Side-chain swaps in an antibody against a DUF3263 domain-containing protein

The target was a DUF3263 domain-containing protein from Actinomycetota: MSDANPMIASSGLSEIDERLLDFEASWWSATDNKEAAILERFGLSSPRYYQQLNALIDRPEALAYAPMLVKRLRRQRQRRQEQRSARHLGAHSVI

The starting binder was an antibody Fv: VH: DVQLKQSGPGLVQPSQSLSITCTVSGFSLTSYQVHWVRQSPGKGLEWLGVINDYDATGYNAAFISRLTISKDNSKSQVFFKMNSLQANDTGIYYCGRMIRHLYFDYWGQGTSVTVSS VL: DIQMTQTTSSLSASLGDRVTISCRASQDIYEQLNWYQQKPDGTVKLLIYYTDKLESGVPSRFSGSGSGTDYSLTISNLEQEDIATYFCQQIEDYLITFGGGTKLEIK

The predicted pose of the binder on its target:
Amino acid sequence: MSDANPMIASSGLSEIDERLLDFEASWWSATDNKEAAILERFGLSSPRYYQQLNALIDRPEALAYAPMLVKRLRRQRQRRQEQRSARHLGAHSVI
Amino acid sequence: DVQLKQSGPGLVQPSQSLSITCTVSGFSLTSYQVHWVRQSPGKGLEWLGVINDYDATGYNAAFISRLTISKDNSKSQVFFKMNSLQANDTGIYYCGRMIRHLYFDYWGQGTSVTVSS
Amino acid sequence: DIQMTQTTSSLSASLGDRVTISCRASQDIYEQLNWYQQKPDGTVKLLIYYTDKLESGVPSRFSGSGSGTDYSLTISNLEQEDIATYFCQQIEDYLITFGGGTKLEIK
């Protein structure tokens, strides 16, 4: 019998949300085996995992729980968005 | 309660291998990641690598060709092995527990390593 | 790579003094900066994380500040047990790097 622990942690996050942040903090760099670990631990495809992570790191409760991790993840997302925007602007982004 | 105890001092001849065991207590290796850092006179503190709670490893590129980190979760032991040591590898080697807030909250006592000329 | 610089390698002060140790990053590290104390016997412990957050069990005479590339650790009311080497550490980049350390002695 598997015990689920659905109680809300003192941070205001669900236990699953805390596990997701803790798992993310465990991966020092991208590796090919992270996708398999995500599926094993959460039952999520990689795209669904990152969709949930991106929504989670915008929540104030996540910032309070893991401020250094959340701030870094937000910056990394912002850098990716800026990189995409620069490519769409092409060679005419002189102004 | 949390402790990281390292194997004792090492004297290593040039081109030989260094092996250090970090034995942990008060926490599970399936819940926390363990990192390795060394202190040397020439380069100060250097991060060497990590083994995480899902058995994945990461290495400083300067060491990746000669460093292997592994663990035995049931024995609460993390193993550090570095090959092809030279004199500039002399220093103090530490294992440390990283908590999810991206800092080392507990450190081992350090292992003094001397590579004889 | 992000380089961390502690330009003062050694510092002498008297008991009761206020001491400030500086740390500079080669680029913005967005407050992803920790401070560690290494005692003369080689034992290391965390003092400050995320620039200014005091680790549990660390005396309140320790404080941290800074932003951008410039950070500092302050020890008020210096005590004998504060004889140690102090290291800053950045974790904005996955390649963790440390400052060169500042050795504090009581005169």

Antibody residues are marked HC (heavy chain) or LC (light chain), and unmarked residues belong to the target. Numbering is sequential along each chain. All structures and binding effects here were inferred by computation, and none was measured.

The site had two parts. The heavy chain covered a helix end and loop around Ser26, Trp27 and Trp28, while the light chain faced a helix bearing hydrophobic Met68 and basic Arg72, Arg75 and Arg79. Each mutant was built from, and compared with, the best design so far, called the template.

Mutant 1. LC Q32M replaced a glutamine that lay against Met68 and hydrogen-bonded to its backbone, and LC Y50N removed a ring resting on Pro67 and Met68. The pair was predicted to be advantageous, and this mutant became the template. LC Met32 touched Met68 and Arg72, while LC Asn50 kept only Met68. A flexible, nonpolar side chain may suit this patch, though neither swap was tested alone.

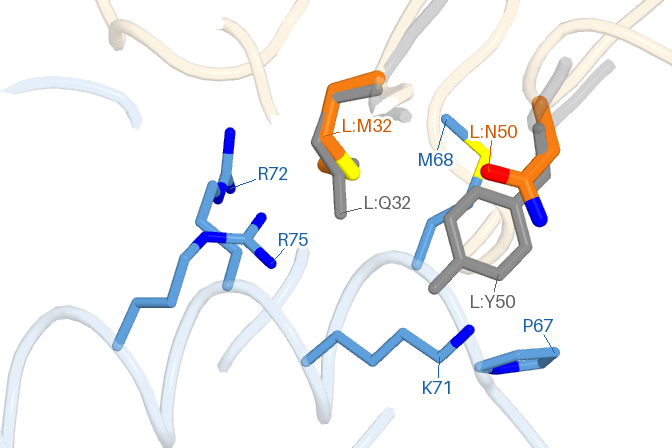
LC Q32M and LC Y50N near Pro67, Met68 and Arg72, with old side chains gray, new ones orange and target residues blue. Here and below, any dashes link polar atoms that lie close in one sampled model; the text counts only contacts that most of the models share.

Mutant 2. LC E92D shortened the acid that formed salt bridges with Arg75 and Arg79, and LC I96Y enlarged a residue touching Trp28. The result was predicted to be severely damaging and was dropped. No reliable bound arrangement emerged, so any explanation is conjecture: aspartate may have fallen short of the arginines, or tyrosine may have crowded Trp28.

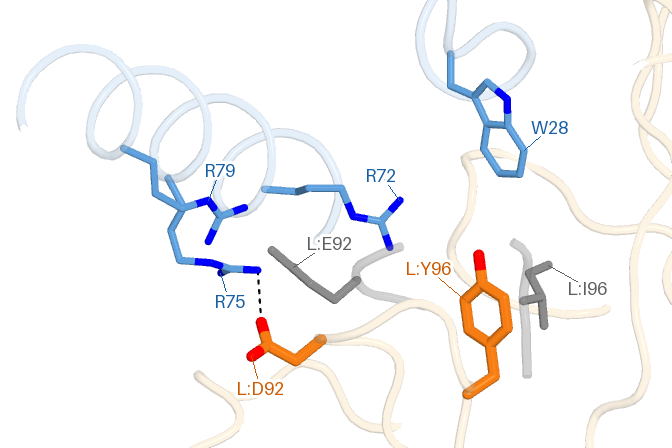
LC E92D and LC I96Y with Trp28, Arg72, Arg75 and Arg79.

Mutant 3. HC H101F altered a residue grazing Tyr65 through Met68, HC L102Y one contacting Trp28, Met68 and Leu69, and LC N50Y one beside Met68. Predictions rated the set as tolerated, with no real change, so the template stayed. HC Phe101 reached Ala25, Ala66 and Leu69, and HC Tyr102 hydrogen-bonded to the Leu69 backbone. However, the antibody shifted and lost packing on Ser26, Tyr65 and Arg72, which perhaps cancelled the gains.

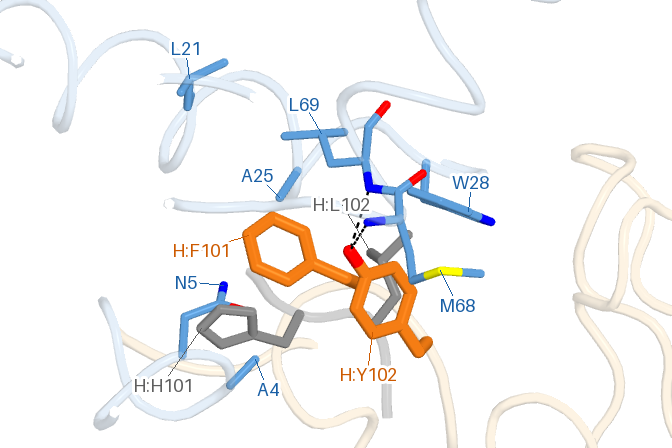
HC L102Y and HC H101F with Ala25, Trp28, Met68 and Leu69.

Mutant 4. HC Q33N and HC D53S changed residues that hydrogen-bonded to the Ala25 backbone and Ser26, respectively. HC R100M removed an arginine paired with Asp22 and bonded to Tyr65. Together they were predicted to be damaging and were not kept. In the shifted complex, HC Asn33 bonded to the Ser26 backbone, HC Ser53 hardly reached Ser26, and HC Met100 lay against Met7 and Asp22. This packing probably did not repay the lost polar bonds.

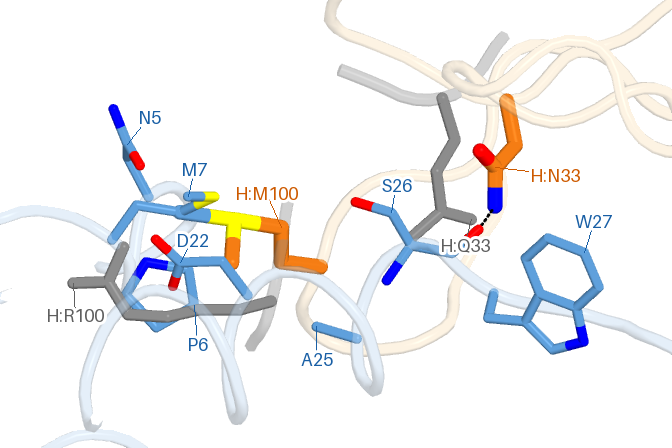
HC R100M and HC Q33N with Met7, Asp22, Ala25 and Ser26.

Mutant 5. HC D53N neutralized a hydrogen-bond partner of Ser26, HC Y54F took the hydroxyl off a ring touching Phe23, Trp27 and Arg41, and LC L95T replaced a leucine without lasting target contact. An advantageous effect was predicted, making this the new template. HC Asn53 still bonded to Ser26. HC Phe54 settled against Asp22, Phe23, Ser26 and Arg41, and its backbone bonded to Arg41. LC Thr95 hydrogen-bonded to Ser29, which also gained backbone bonds with HC Tyr59 and LC Tyr94. Better anchoring of this loop may have outweighed the loss of the salt bridge between HC Arg100 and Asp22.

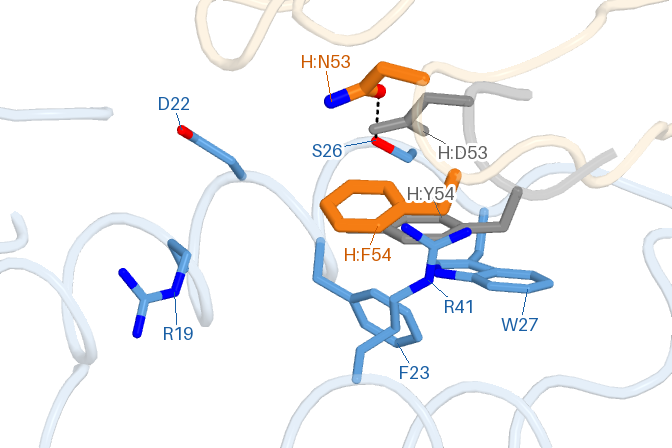
HC Y54F and HC D53N with Asp22, Phe23, Ser26, Trp27 and Arg41.

Mutant 6. HC L102Y enlarged the leucine lying on Trp28, Met68 and Leu69, while HC I99N and LC E31D changed residues with no stable target partner. The combination was predicted to be damaging, and the template stood. HC Tyr102 added Ala25, but Trp28 lost contact with HC Gln33, HC His35 and HC Trp47. The bigger ring may have disturbed the tryptophan's pocket, although the other swaps could have acted indirectly.

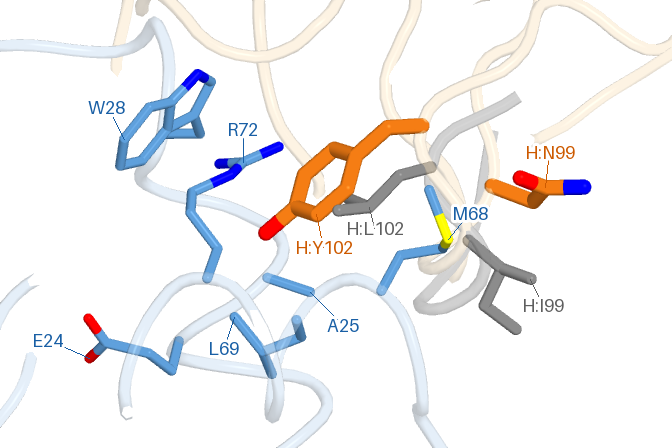
HC L102Y and HC I99N with Ala25, Trp28, Met68 and Leu69.

Mutant 7. HC V50E put an acid in place of a valine touching Trp28, LC E92G removed the partner of Arg75 and Arg79, and LC D93W enlarged a residue skimming Trp28 and Arg72. Predicted to be severely damaging, the mutant was discarded. It could not be placed on the target with confidence. Burying a charge beside Trp28 and deleting salt bridges were both plausible causes.

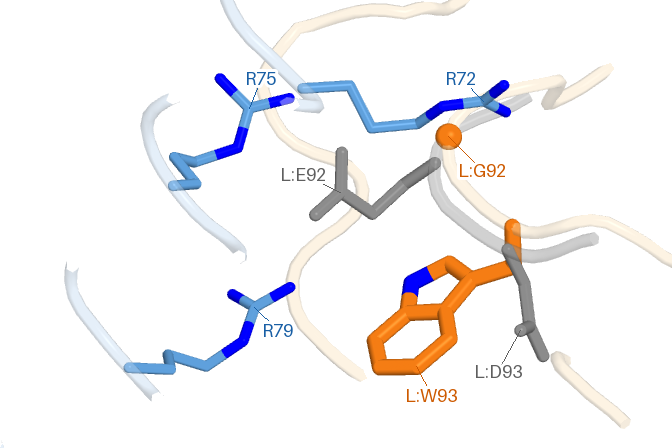
LC E92G and LC D93W, laid onto the template's pose, with Arg72, Arg75 and Arg79.

Mutant 8. HC L102Y again replaced the leucine against Trp28, Met68 and Leu69, now paired only with LC N50Y at the Met68 contact. The predicted effect was damaging, and neither swap was retained. The tyrosines hydrogen-bonded to Arg72 and Lys71, respectively, but Arg72 lost its bond to the LC Ile91 backbone. HC Tyr102 may have drawn that arginine away from a better partner.

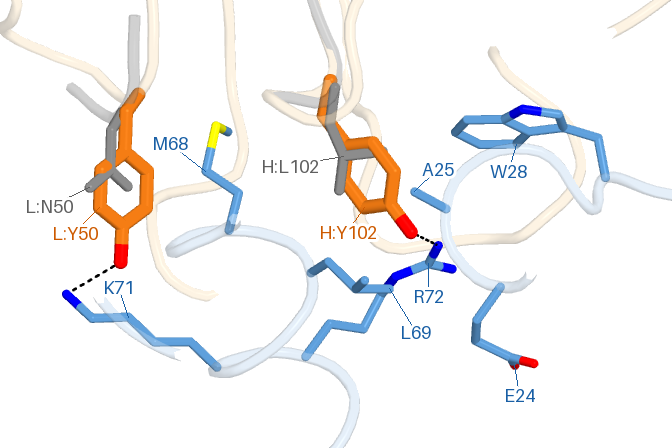
HC L102Y and LC N50Y with Trp28, Met68, Lys71 and Arg72.

Mutant 9. HC Y59L changed a residue whose backbone bonded to Ser29, LC Y30N a ring lying on Arg75, and LC I96L a neighbor of Trp28. These swaps were predicted to be highly damaging and were abandoned. Both light-chain positions kept their partners, but Ser29 parted from HC Leu59, HC Trp47 and LC Tyr94. Even backbone bonds apparently depended on the side chains around them.

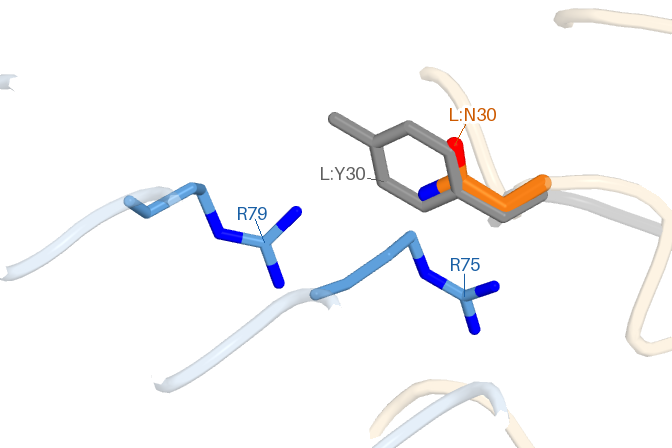
LC Y30N with Arg75 and Arg79.

Mutant 10. LC N50Y enlarged the asparagine on Met68, and LC D93P replaced an aspartate that only brushed Trp28 and Arg72. A severely damaging effect was predicted, leaving the template unchanged. LC Tyr50 added Lys71 and HC Arg100 regained Asp22, but Ser29 lost HC Trp47 and HC Tyr59, and Trp28 lost HC Met98. Proline restricts the backbone and may have reshaped the light-chain loop beside these target residues.

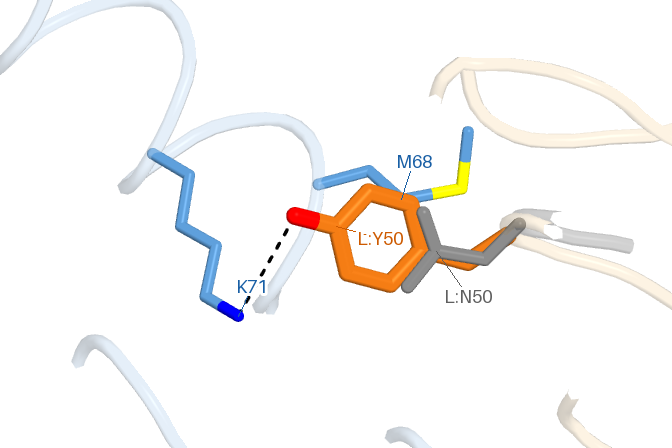
LC N50Y with Met68 and Lys71.

Mutant 11. HC H35Y enlarged a residue against Trp28, HC D55E lengthened the acid paired with Arg41, and HC T57S trimmed a residue loosely adjoining Ala30 through Asp32. The trio was predicted to be damaging and was set aside. HC Glu55 made no salt bridge, and several heavy-chain contacts moved toward Trp27 as others with Trp28 disappeared. Tyrosine was possibly too large for the wall of the Trp28 pocket.

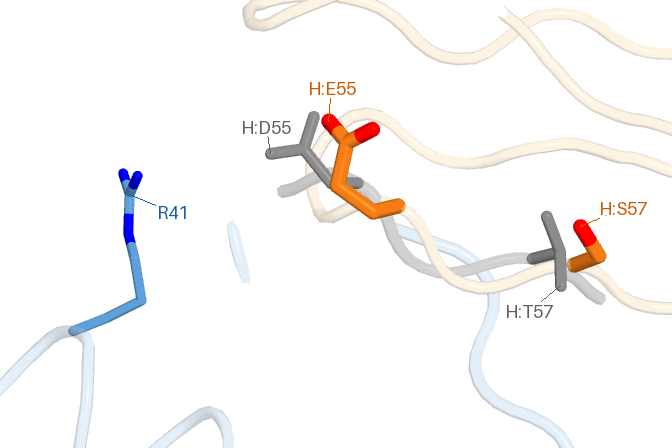
HC T57S and HC D55E with Arg41.

Mutant 12. HC I99N made a polar residue of an isoleucine lacking steady target contact, and LC N50Y replaced the asparagine touching Met68. The template was retained because the pair was predicted to be damaging. LC Tyr50 added Pro67, yet Trp28 lost the same heavy-chain partners as in mutant 6. Both mutants carried HC I99N, hinting that the isoleucine supported the pocket indirectly.

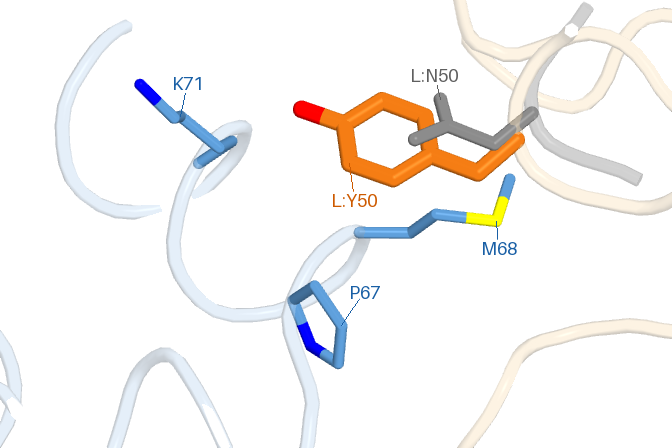
LC N50Y with Pro67, Met68 and Lys71.

Mutant 13. HC F54Y and LC T95L restored starting residues at the ring contacting Asp22, Phe23, Ser26 and Arg41 and at the threonine bonded to Ser29. This reversal was predicted to be damaging and was not adopted. HC Tyr54 traded Asp22 for Trp27 and lost the backbone bond to Arg41, while LC Leu95 released Ser29. Since HC Asn53 remained, at least one of the other two swaps in mutant 5 probably contributed to its gain.

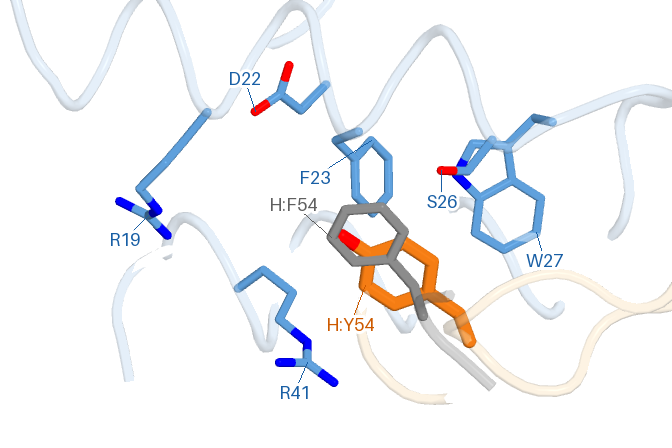
HC F54Y with Asp22, Phe23, Ser26, Trp27 and Arg41.

Mutant 14. HC V50F and LC N34Y introduced rings in place of a valine against Trp28 and an asparagine just within reach of Met68. They were predicted to be severely damaging and went no further. HC Phe50 still touched Trp28, but LC Tyr34 found no target partner, and other heavy-chain contacts with Ser26, Trp28 and Ser29 vanished. The added bulk likely pushed the target loop out of position.

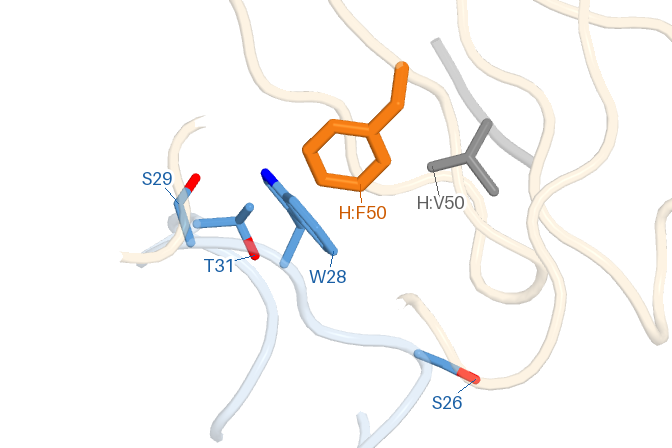
HC V50F with Ser26, Trp28, Ser29 and Thr31.

Mutant 15. HC R100I replaced the arginine hydrogen-bonded to the side chain and backbone of Tyr65, and LC N34D put a charge at a position grazing Met68. Computation rated the pair as damaging, so the template held. HC Ile100 packed broadly, reaching Leu21, Ala25 and Leu69 among others, but formed no hydrogen bonds, and LC Asp34 stayed at the edge of Met68. Either the missing bonds or an unpaired charge could have been responsible.

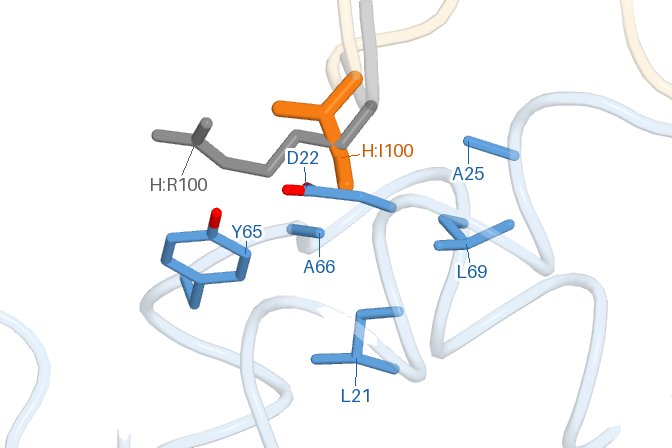
HC R100I with Leu21, Asp22, Ala25, Tyr65, Ala66 and Leu69.

Mutant 16. LC Y94L replaced a tyrosine that lay against Trp28, Arg72 and Gln76 and bonded to Gln76 and the Ser29 backbone. With it came LC T95L at another Ser29 partner and LC N50Y beside Met68. The set was predicted to be damaging and was rejected. LC Leu94 kept only Trp28, and LC Leu95 lost Ser29. A new bond from LC Tyr50 to Lys71 seemingly could not compensate.

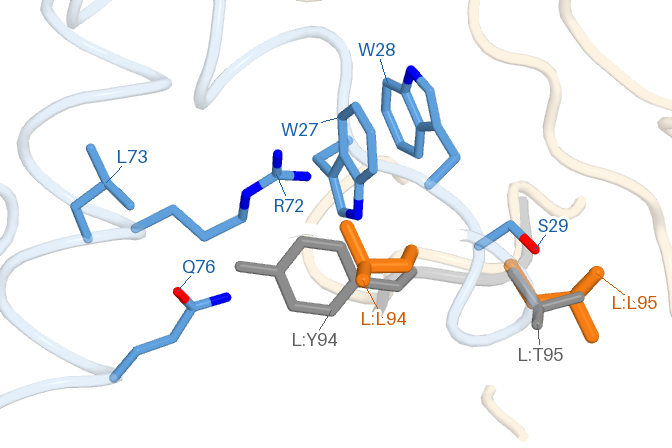
LC Y94L and LC T95L with Trp28, Ser29, Arg72 and Gln76.

The best design overall was mutant 5, which carried HC D53N, HC Y54F, LC Q32M, LC Y50N and LC L95T. Together these swaps were predicted to be strongly advantageous over the start, and the interface was modelled with confidence.

Its sequence was: VH: DVQLKQSGPGLVQPSQSLSITCTVSGFSLTSYQVHWVRQSPGKGLEWLGVINNFDATGYNAAFISRLTISKDNSKSQVFFKMNSLQANDTGIYYCGRMIRHLYFDYWGQGTSVTVSS VL: DIQMTQTTSSLSASLGDRVTISCRASQDIYEMLNWYQQKPDGTVKLLIYNTDKLESGVPSRFSGSGSGTDYSLTISNLEQEDIATYFCQQIEDYTITFGGGTKLEIK

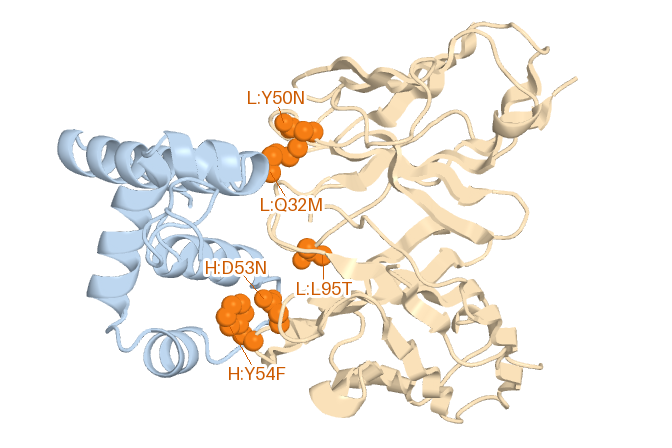
The final complex, with the target pale blue, the binder pale orange and side chains that differ from the start as orange spheres.

Against this target, the predictions favored a snug, largely nonpolar pocket for Trp28, lined by HC His35, HC Trp47, HC Val50, HC Met98, HC Leu102 and LC Ile96. Around it they favored hydrogen bonds: HC Asn53 to Ser26, HC Arg100 to Tyr65, LC Tyr94 to Gln76, and LC Thr95 and nearby backbone to Ser29. The target's arginines were best met by acids of suitable reach, with LC Glu92 at Arg75 and Arg79 and HC Asp55 at Arg41. Nonpolar HC Phe54 covered Phe23, and LC Met32 shared Met68 with the small LC Asn50.

The predictions generally disfavored mutants that added bulk or charge around Trp28, loosened Ser29, shortened LC Glu92, put proline next to it, or traded the polar bonds of HC Arg100 for hydrophobic contact. Because swaps always came in groups, each single-position preference remained an inference. New contacts seldom helped when the hold on Trp28 and Ser29 suffered.